# Antibody Fv design against glycine cleavage system protein H

The target was glycine cleavage system protein H from Crossiella.

Target sequence: MFVGHQTLRFTRDHTWVRLQGDTLRVGLTEVLTGGLTGLVEVGLPPLGGALHLLAPCGFLATRTWFGDLFTPAAGLVSERNELLFEDPGLVVRDPYESGWLFELRHTGDPLAGTLDGADYLELVSQVL

Starting Fv, with VH and VL each numbered sequentially: VH: EVQLLESGGGVVQPGGSLRLSCAASGFTFRDYDMNWVRQAPGRGLEWVSAIKSSRGITYYADSVKGRFTISRDNSKNTLYLQMNSLRAEDTAVYYCAKDNPYSSGGWDAYYIDYWGQGTLVTVSS VL: DIVMTQSPLSLPVTPGEPASISCRSSQSLYNILLGNFLDWYLQKPGQSPQLLIYLASKRASGVPDRFSGSGSGTDFTLKISRVEAEDVGVYYCMQSFGDTDTFGQGTRLEIK

A model of the two together, with the target as the first chain:
Amino acid sequence: MFVGHQTLRFTRDHTWVRLQGDTLRVGLTEVLTGGLTGLVEVGLPPLGGALHLLAPCGFLATRTWFGDLFTPAAGLVSERNELLFEDPGLVVRDPYESGWLFELRHTGDPLAGTLDGADYLELVSQVL
Amino acid sequence: EVQLLESGGGVVQPGGSLRLSCAASGFTFRDYDMNWVRQAPGRGLEWVSAIKSSRGITYYADSVKGRFTISRDNSKNTLYLQMNSLRAEDTAVYYCAKDNPYSSGGWDAYYIDYWGQGTLVTVSS
Amino acid sequence: DIVMTQSPLSLPVTPGEPASISCRSSQSLYNILLGNFLDWYLQKPGQSPQLLIYLASKRASGVPDRFSGSGSGTDFTLKISRVEAEDVGVYYCMQSFGDTDTFGQGTRLEIK
Repeated sequence: MFVGHQTLRFTRDHTWVRLQGDTLRVGLTEVLTGGLTGLVEVGLPPLGGALHLLAPCGFLATRTWFGDLFTPAAGLVSERNELLFEDPGLVVRDPYESGWLFELRHTGDPLAGTLDGADYLELVSQVL
Repeated sequence: EVQLLESGGGVVQPGGSLRLSCAASGFTFRDYDMNWVRQAPGRGLEWVSAIKSSRGITYYADSVKGRFTISRDNSKNTLYLQMNSLRAEDTAVYYCAKDNPYSSGGWDAYYIDYWGQGTLVTVSS
Repeated sequence: DIVMTQSPLSLPVTPGEPASISCRSSQSLYNILLGNFLDWYLQKPGQSPQLLIYLASKRASGVPDRFSGSGSGTDFTLKISRVEAEDVGVYYCMQSFGDTDTFGQGTRLEIK
């Protein structure tokens, strides 16, 4: 449950972000991945690739749906979770730890426009 | 305008094989996911298999895994179902079915929107 | 597999009266981004199935306003506000949430 992850920030795209020095680690919240019961395919941005706000940087897919991934911040991809190529189910089983997606070296304020846990909970409660 | 026409059904003995075809027209076949769904005489609907338009990923019901193979030939606008090791319980009308996308905010959900006429497969000793 | 349970299995109706069909899934079909992965089909006598409702509540093109879908999570309902003779047939719910699609057993709607 994302409530127990005090250092995380969240987005309206149902990503979580964790700032670690000058890098930002990005993953998916259980709110999104809980709705993915079953296996998913995950497309990740290439190492060293430049990410831009509002441009797709990867994807999620199952048999019955497809969605673009968007970065929470602009920057360069510094790491990506290559375990997901062999086991995409990690994003469902362990979204906040082993199911992370990628890290980036950000430009600007990487947390601008992000939500804390209370605000994210309010957001998802309104949709439900 | 969308048309799906199944063929290749017939009578076969248990343990035998058949290959079903579905000729598609009225849409850009290569862009759409496709399904097989069957209906035993006097019974309800049972989804059998699906194939994605991209990457060729395939999905099967447990009842047919290892025996049936779905495939497609985009140059011929044709969906196939290779059925091996047929059993009496495989007797059914087999429908070809097309997915359609619903798009919202850069996300797509897929649902079956068109069904063909069906082709009868009878497995009888 | 996700099990879909319909009730009733047989539904005799007087023309002009409402009808209601229930569908329950063994697990939630809800996705936060796209809604509920639950579709309704009608198979009229001697015909292939036709789509009525997709994503629990969205009417397919050409489907009359008297058909409506509702529900969320595990409990879903198809309603016909005033049954007409052309509505006779078997109604199926189907889930497309998991790796496999599964159908309910069907509800036979008949004019009494």

All structures and outcomes here are model predictions, and none has been tested experimentally.

## The light-chain loops and the VH CDR3 tip

Trial 1 combined VH G106L with VL D101F, and predicted affinity fell sharply. In the starting design, VH G106 had grazed target F66, G67 and D68, while VL D101 formed a salt bridge with target R63. The edited Fv could not be placed reliably on the target. Leucine may have been too bulky, or phenylalanine may have left the arginine without a needed counter-charge, but the two effects could not be separated.

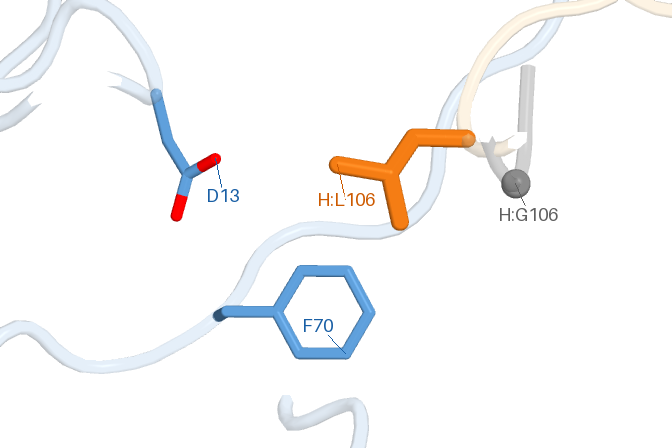
VH G106L near target D13 and F70, with the old side chain in gray, the new one in orange and target residues in blue. Only one of the repeated predictions is pictured each time, with dashes for its possible hydrogen bonds; the description keeps to bonds found in a majority of the models.

Trial 2 made VL Y30F and VL T100S. Predicted affinity rose, and this design became the current lead. VL Y30 had rested against target L128, whereas phenylalanine only brushed target G35. VL T100 had made a backbone hydrogen bond to target R63, which serine merely skimmed. These lighter contacts did not explain the gain, and neither edit could be credited alone.

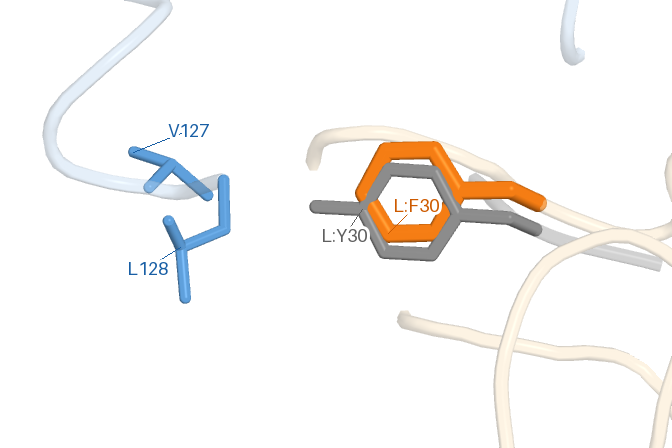
VL Y30F beside target V127 and L128.

## VH CDR3 and the patch around target W65

In trial 3, VH I57V and VH W107E left predicted affinity about level, and neither was kept. Valine came just within reach of target E41, where isoleucine had made no lasting contact. VH W107 had covered target L32, L60, W65 and G67, but glutamate retained only W65. Elsewhere, VL L33 met target W65, and VL D99 touched target G38 and hydrogen-bonded to the target L39 backbone, while VL N31 lost its bond to target G35. The gains may have offset the loss of hydrophobic cover.

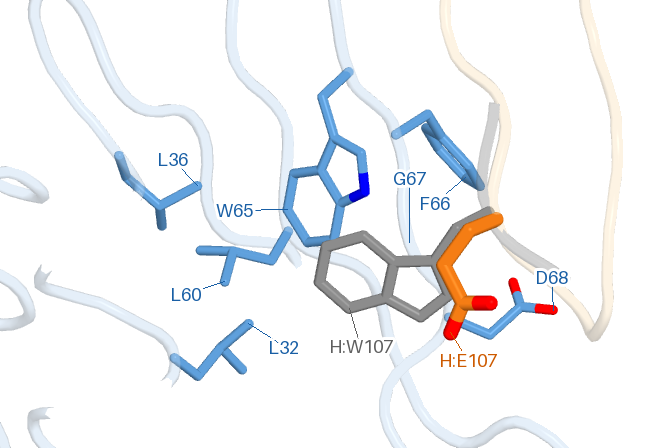
VH W107E among target L32, L60, W65 and G67.

Trial 4 paired VH W107M with VH Y110R, and predicted affinity fell below that of the current lead. Methionine reached target W65 and G67 but not L32 or L60. Arginine preserved the main-chain hydrogen bond from VH 110 to target T64, yet lost the tyrosine's packing against target T64 and W65. Since the previous trial had tolerated losing the tryptophan, the missing tyrosine ring was a plausible cause, though it was not isolated.

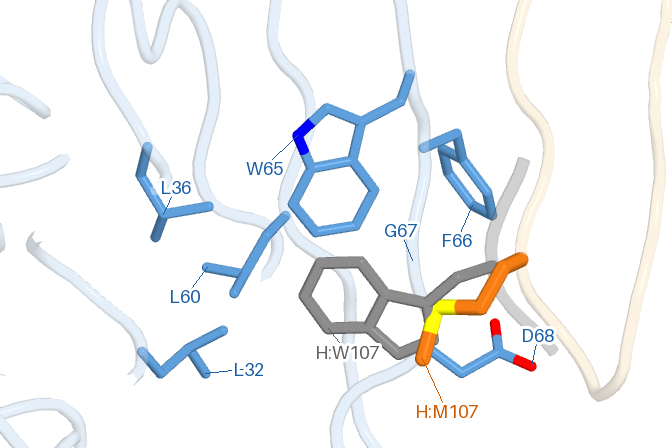
VH W107M facing target L32, L60, W65 and G67.

## VH CDR2 and target R63

With VH K52T and VL F30N in trial 5, predicted affinity fell. The long lysine had hydrogen-bonded to the backbone of target R63, and threonine made no persistent contact. The backbone bond from VL G98 to that arginine also disappeared. Asparagine at VL 30 brushed target G35 much as phenylalanine had, so the contacts pointed tentatively to the shorter reach at VH 52.

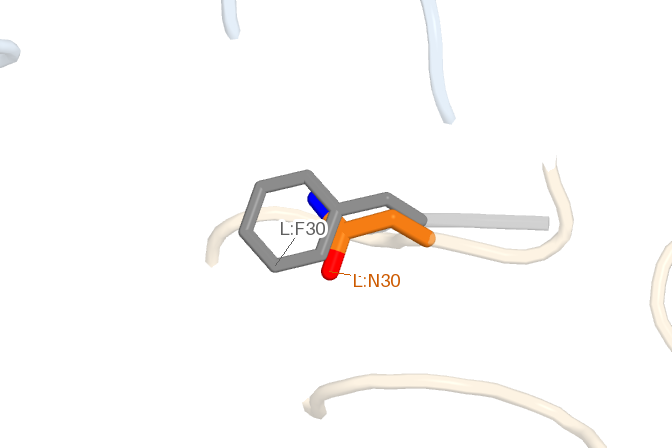
VL F30N, with no target residue close enough to be drawn.

Trial 6 tested VH Y59I alone, and predicted affinity fell steeply. Isoleucine still lay against target R63, and new contacts even appeared: VH A50 with target R63, VH I57 with target E41, and a hydrogen bond from VH K52 to the target T62 backbone. These changes did not account for the drop. One inference was that a flat aromatic ring suited the arginine's planar, charged end better than an aliphatic side chain did.

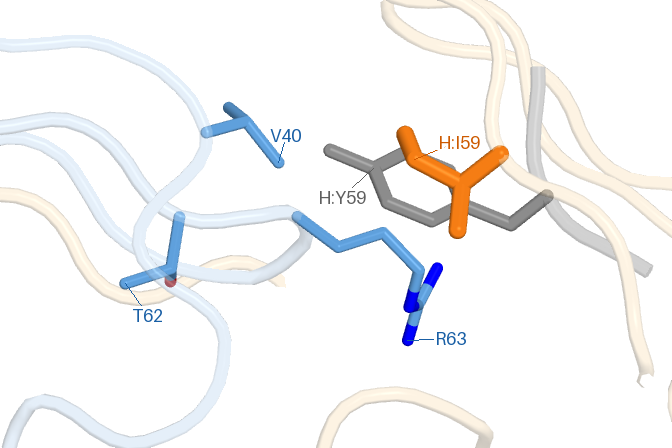
VH Y59I next to target V40, T62 and R63.

## The target's T64 to F70 stretch and nearby hydrophobic surface

Trial 7 introduced VH W107V and VL S96Q, and predicted affinity fell. Valine kept the tryptophan's contacts with target W65 and G67 but gave up L32 and L60. Glutamine maintained the backbone bond from VL 96 to target T64 without the serine's close packing. Reduced hydrophobic cover or a poorer fit beside the threonine could have contributed, and a new contact between VL L33 and target W65 did not compensate.

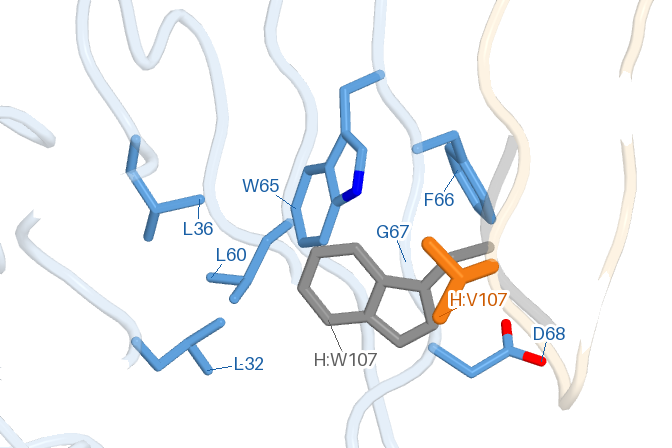
VH W107V with target L32, L60, W65 and G67.

The edits in trial 8 were VL I32T and VL F37L. Predicted affinity fell by a wide margin. In the current lead, VL I32 nestled among target H14, V31, L32 and V127, and VL F37 lay against target T64 and W65. The variant yielded no dependable binding arrangement. A polar hydroxyl in a largely hydrophobic site, the loss of a ring beside target W65, or both may have been responsible.

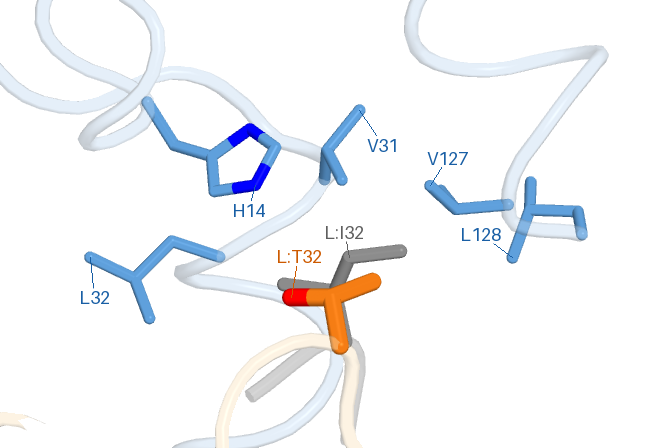
VL I32T among target H14, V31, L32, V127 and L128.

Trial 9 made the single edit VH G106A, which left predicted affinity essentially unchanged. Alanine preserved the glycine's main-chain hydrogen bond with target D68 and added packing against target D68 and F70, while VL L33 picked up target W65. There appeared to be room for a methyl group, but it brought no clear benefit and was not carried forward.

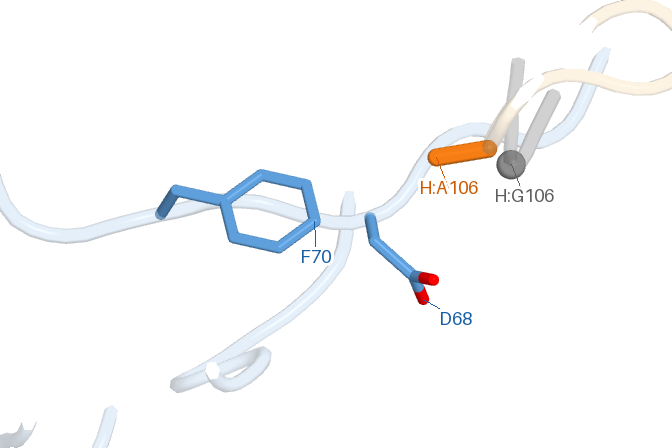
VH G106A beside target D68 and F70.

## Where VH and VL meet around target R63

After VH W107Y and VL D101Y in trial 10, predicted affinity fell. Tyrosine at VH 107 held target W65 and G67 but missed L32 and L60. At VL 101, packing against target R63 and T64 replaced the salt bridge. VH N35 gained a hydrogen bond to target R63, but VL G98 lost its own, and VL F37 parted from target T64. As in trial 1, the result was consistent with the arginine preferring an acidic partner, although a second edit again clouded the reading.

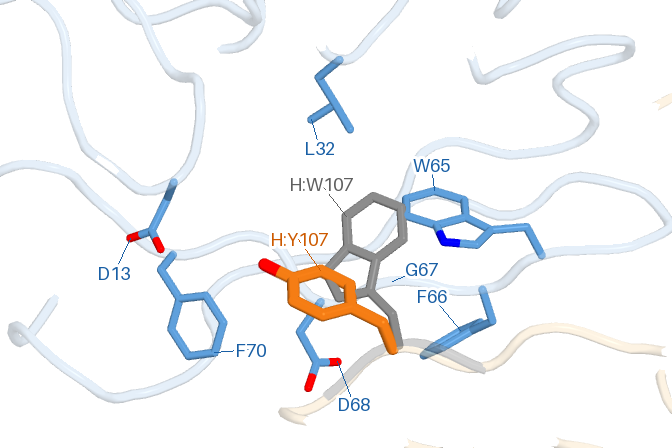
VH W107Y near target L32, W65, G67 and F70.

Trial 11 combined VH Y59L with VL S96T, and predicted affinity fell far below that of the current lead. Both positions kept their partners, target R63 and T64 respectively. However, VL G98 and VL D99 lost their backbone bonds to target R63, while new hydrogen bonds linked VH N35 to that arginine and VL D99 to target G38. Together with trial 6, this suggested that an aliphatic side chain could touch the arginine without replacing what tyrosine provided.

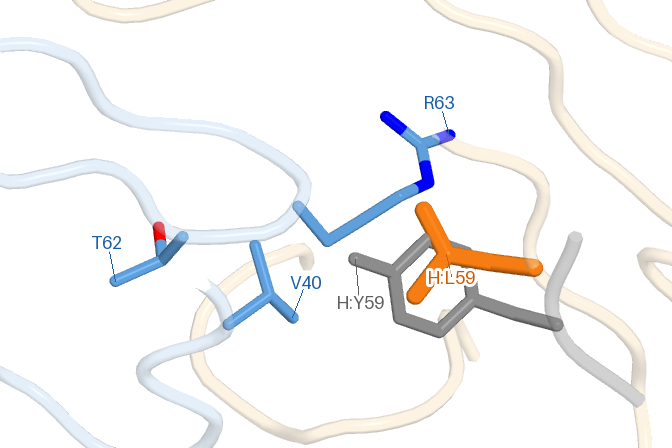
VH Y59L alongside target V40, T62 and R63.

## The target's strand edge and the VL CDR1 surface

Trial 12 tested VH D108T alone. Predicted affinity rose, and the edit joined VL Y30F and VL T100S in the current lead. Aspartate and threonine made the same main-chain hydrogen bond with target F66, so the contacts offered no explanation. Threonine favors extended backbone conformations and may have steadied the pairing with the target strand. Removing a negative charge in the neighborhood of target D68 might also have helped.

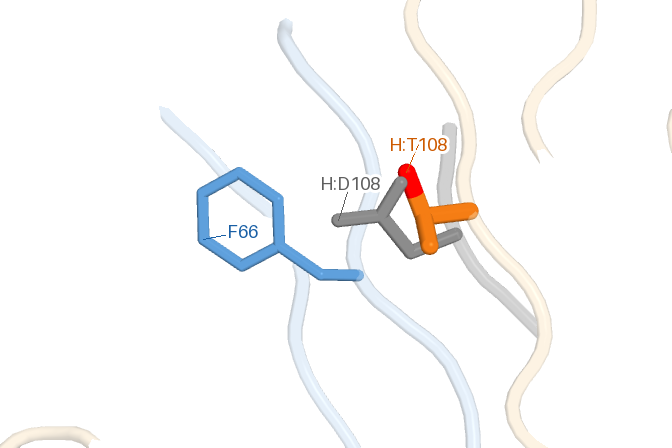
VH D108T opposite target F66.

In trial 13, with VH Y59N and VL I32V, predicted affinity fell. Asparagine stayed against target R63 but lost the contact that tyrosine made with target V40 in the current lead. Valine retained target H14, V31, L32 and V127 but no longer reached L128. VH R55 gained packing against target E41. Both edits shortened a side chain and shed a hydrophobic contact, so either could have caused the decline.

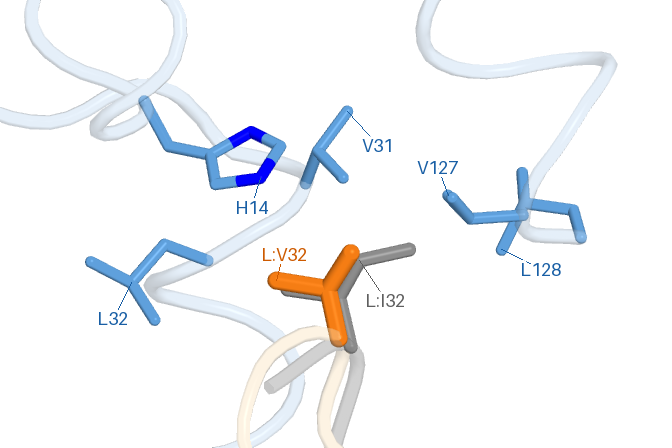
VL I32V with target H14, V31, L32, V127 and L128.

Trial 14 brought together VH G106S and VL N31H. Predicted affinity rose, and both were kept. Serine maintained the main-chain bond with target D68 and added packing against target D68 and F70. Histidine exchanged the asparagine's hydrogen bond to the target G35 backbone for contact with target W65, and VL Q27 bonded to that backbone instead. VL F97 shifted from target T37 to L36, and VL D99 met target L39. Meanwhile, VH W107 lost a hydrogen bond to target D68, and VL L33 left target L32. Alanine had made similar contacts at VH 106 without benefit, hinting at a role for the histidine or the serine hydroxyl, but neither was isolated.

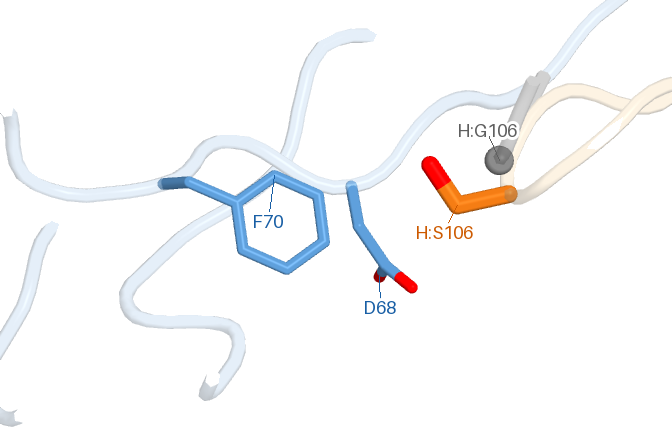
VH G106S next to target D68 and F70.

## The whole interface

The best design came from trial 14, with predicted affinity far above the start. It carried VH G106S, VH D108T, VL Y30F, VL N31H and VL T100S, and its interface was modelled with confidence.

Final sequences: VH: EVQLLESGGGVVQPGGSLRLSCAASGFTFRDYDMNWVRQAPGRGLEWVSAIKSSRGITYYADSVKGRFTISRDNSKNTLYLQMNSLRAEDTAVYYCAKDNPYSSGSWTAYYIDYWGQGTLVTVSS VL: DIVMTQSPLSLPVTPGEPASISCRSSQSLFHILLGNFLDWYLQKPGQSPQLLIYLASKRASGVPDRFSGSGSGTDFTLKISRVEAEDVGVYYCMQSFGDSDTFGQGTRLEIK

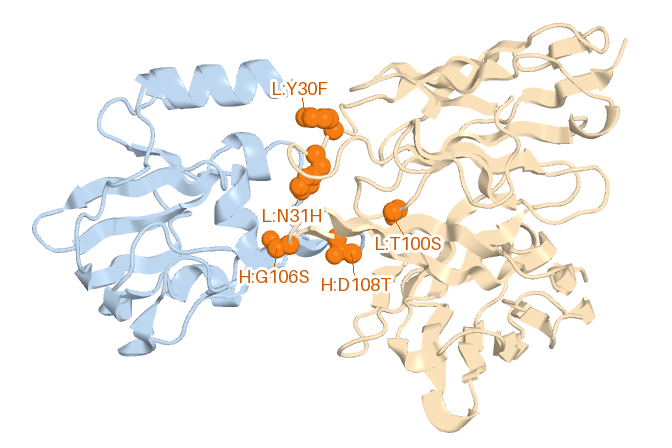
The final complex, with the target in pale blue, the binder in pale orange and side chains that differ from the start as orange spheres.

The predictions favored a binder that surrounded target R63 with tyrosine at VH 59, a long hydrogen-bond donor at VH 52 and an acid at VL 101. Evidence was firmest for the tyrosine, the only one of these replaced on its own. Along the target's T64 to D68 stretch, they favored main-chain pairing through a small residue at VH 106, threonine at VH 108 and an aromatic residue at VH 110.

Hydrophobic cover completed the modelled interface. VL H31, VL L34, VL F37 and VH W107 gathered around target W65, a small serine at VL 96 fitted against target T64, and isoleucine at VL 32 sat by target V31, L32 and V127. Tryptophan gave the broadest cover at VH 107, although one variant held level without it.

The predictions argued most clearly against aliphatic replacements for VH Y59. More tentatively, because the edits came in pairs, they disfavored bulk at VH 106, a ring in place of the VL 101 acid, larger residues at VL 96, smaller or polar residues at VL 32, and loss of the rings at VL 37 and VH 110.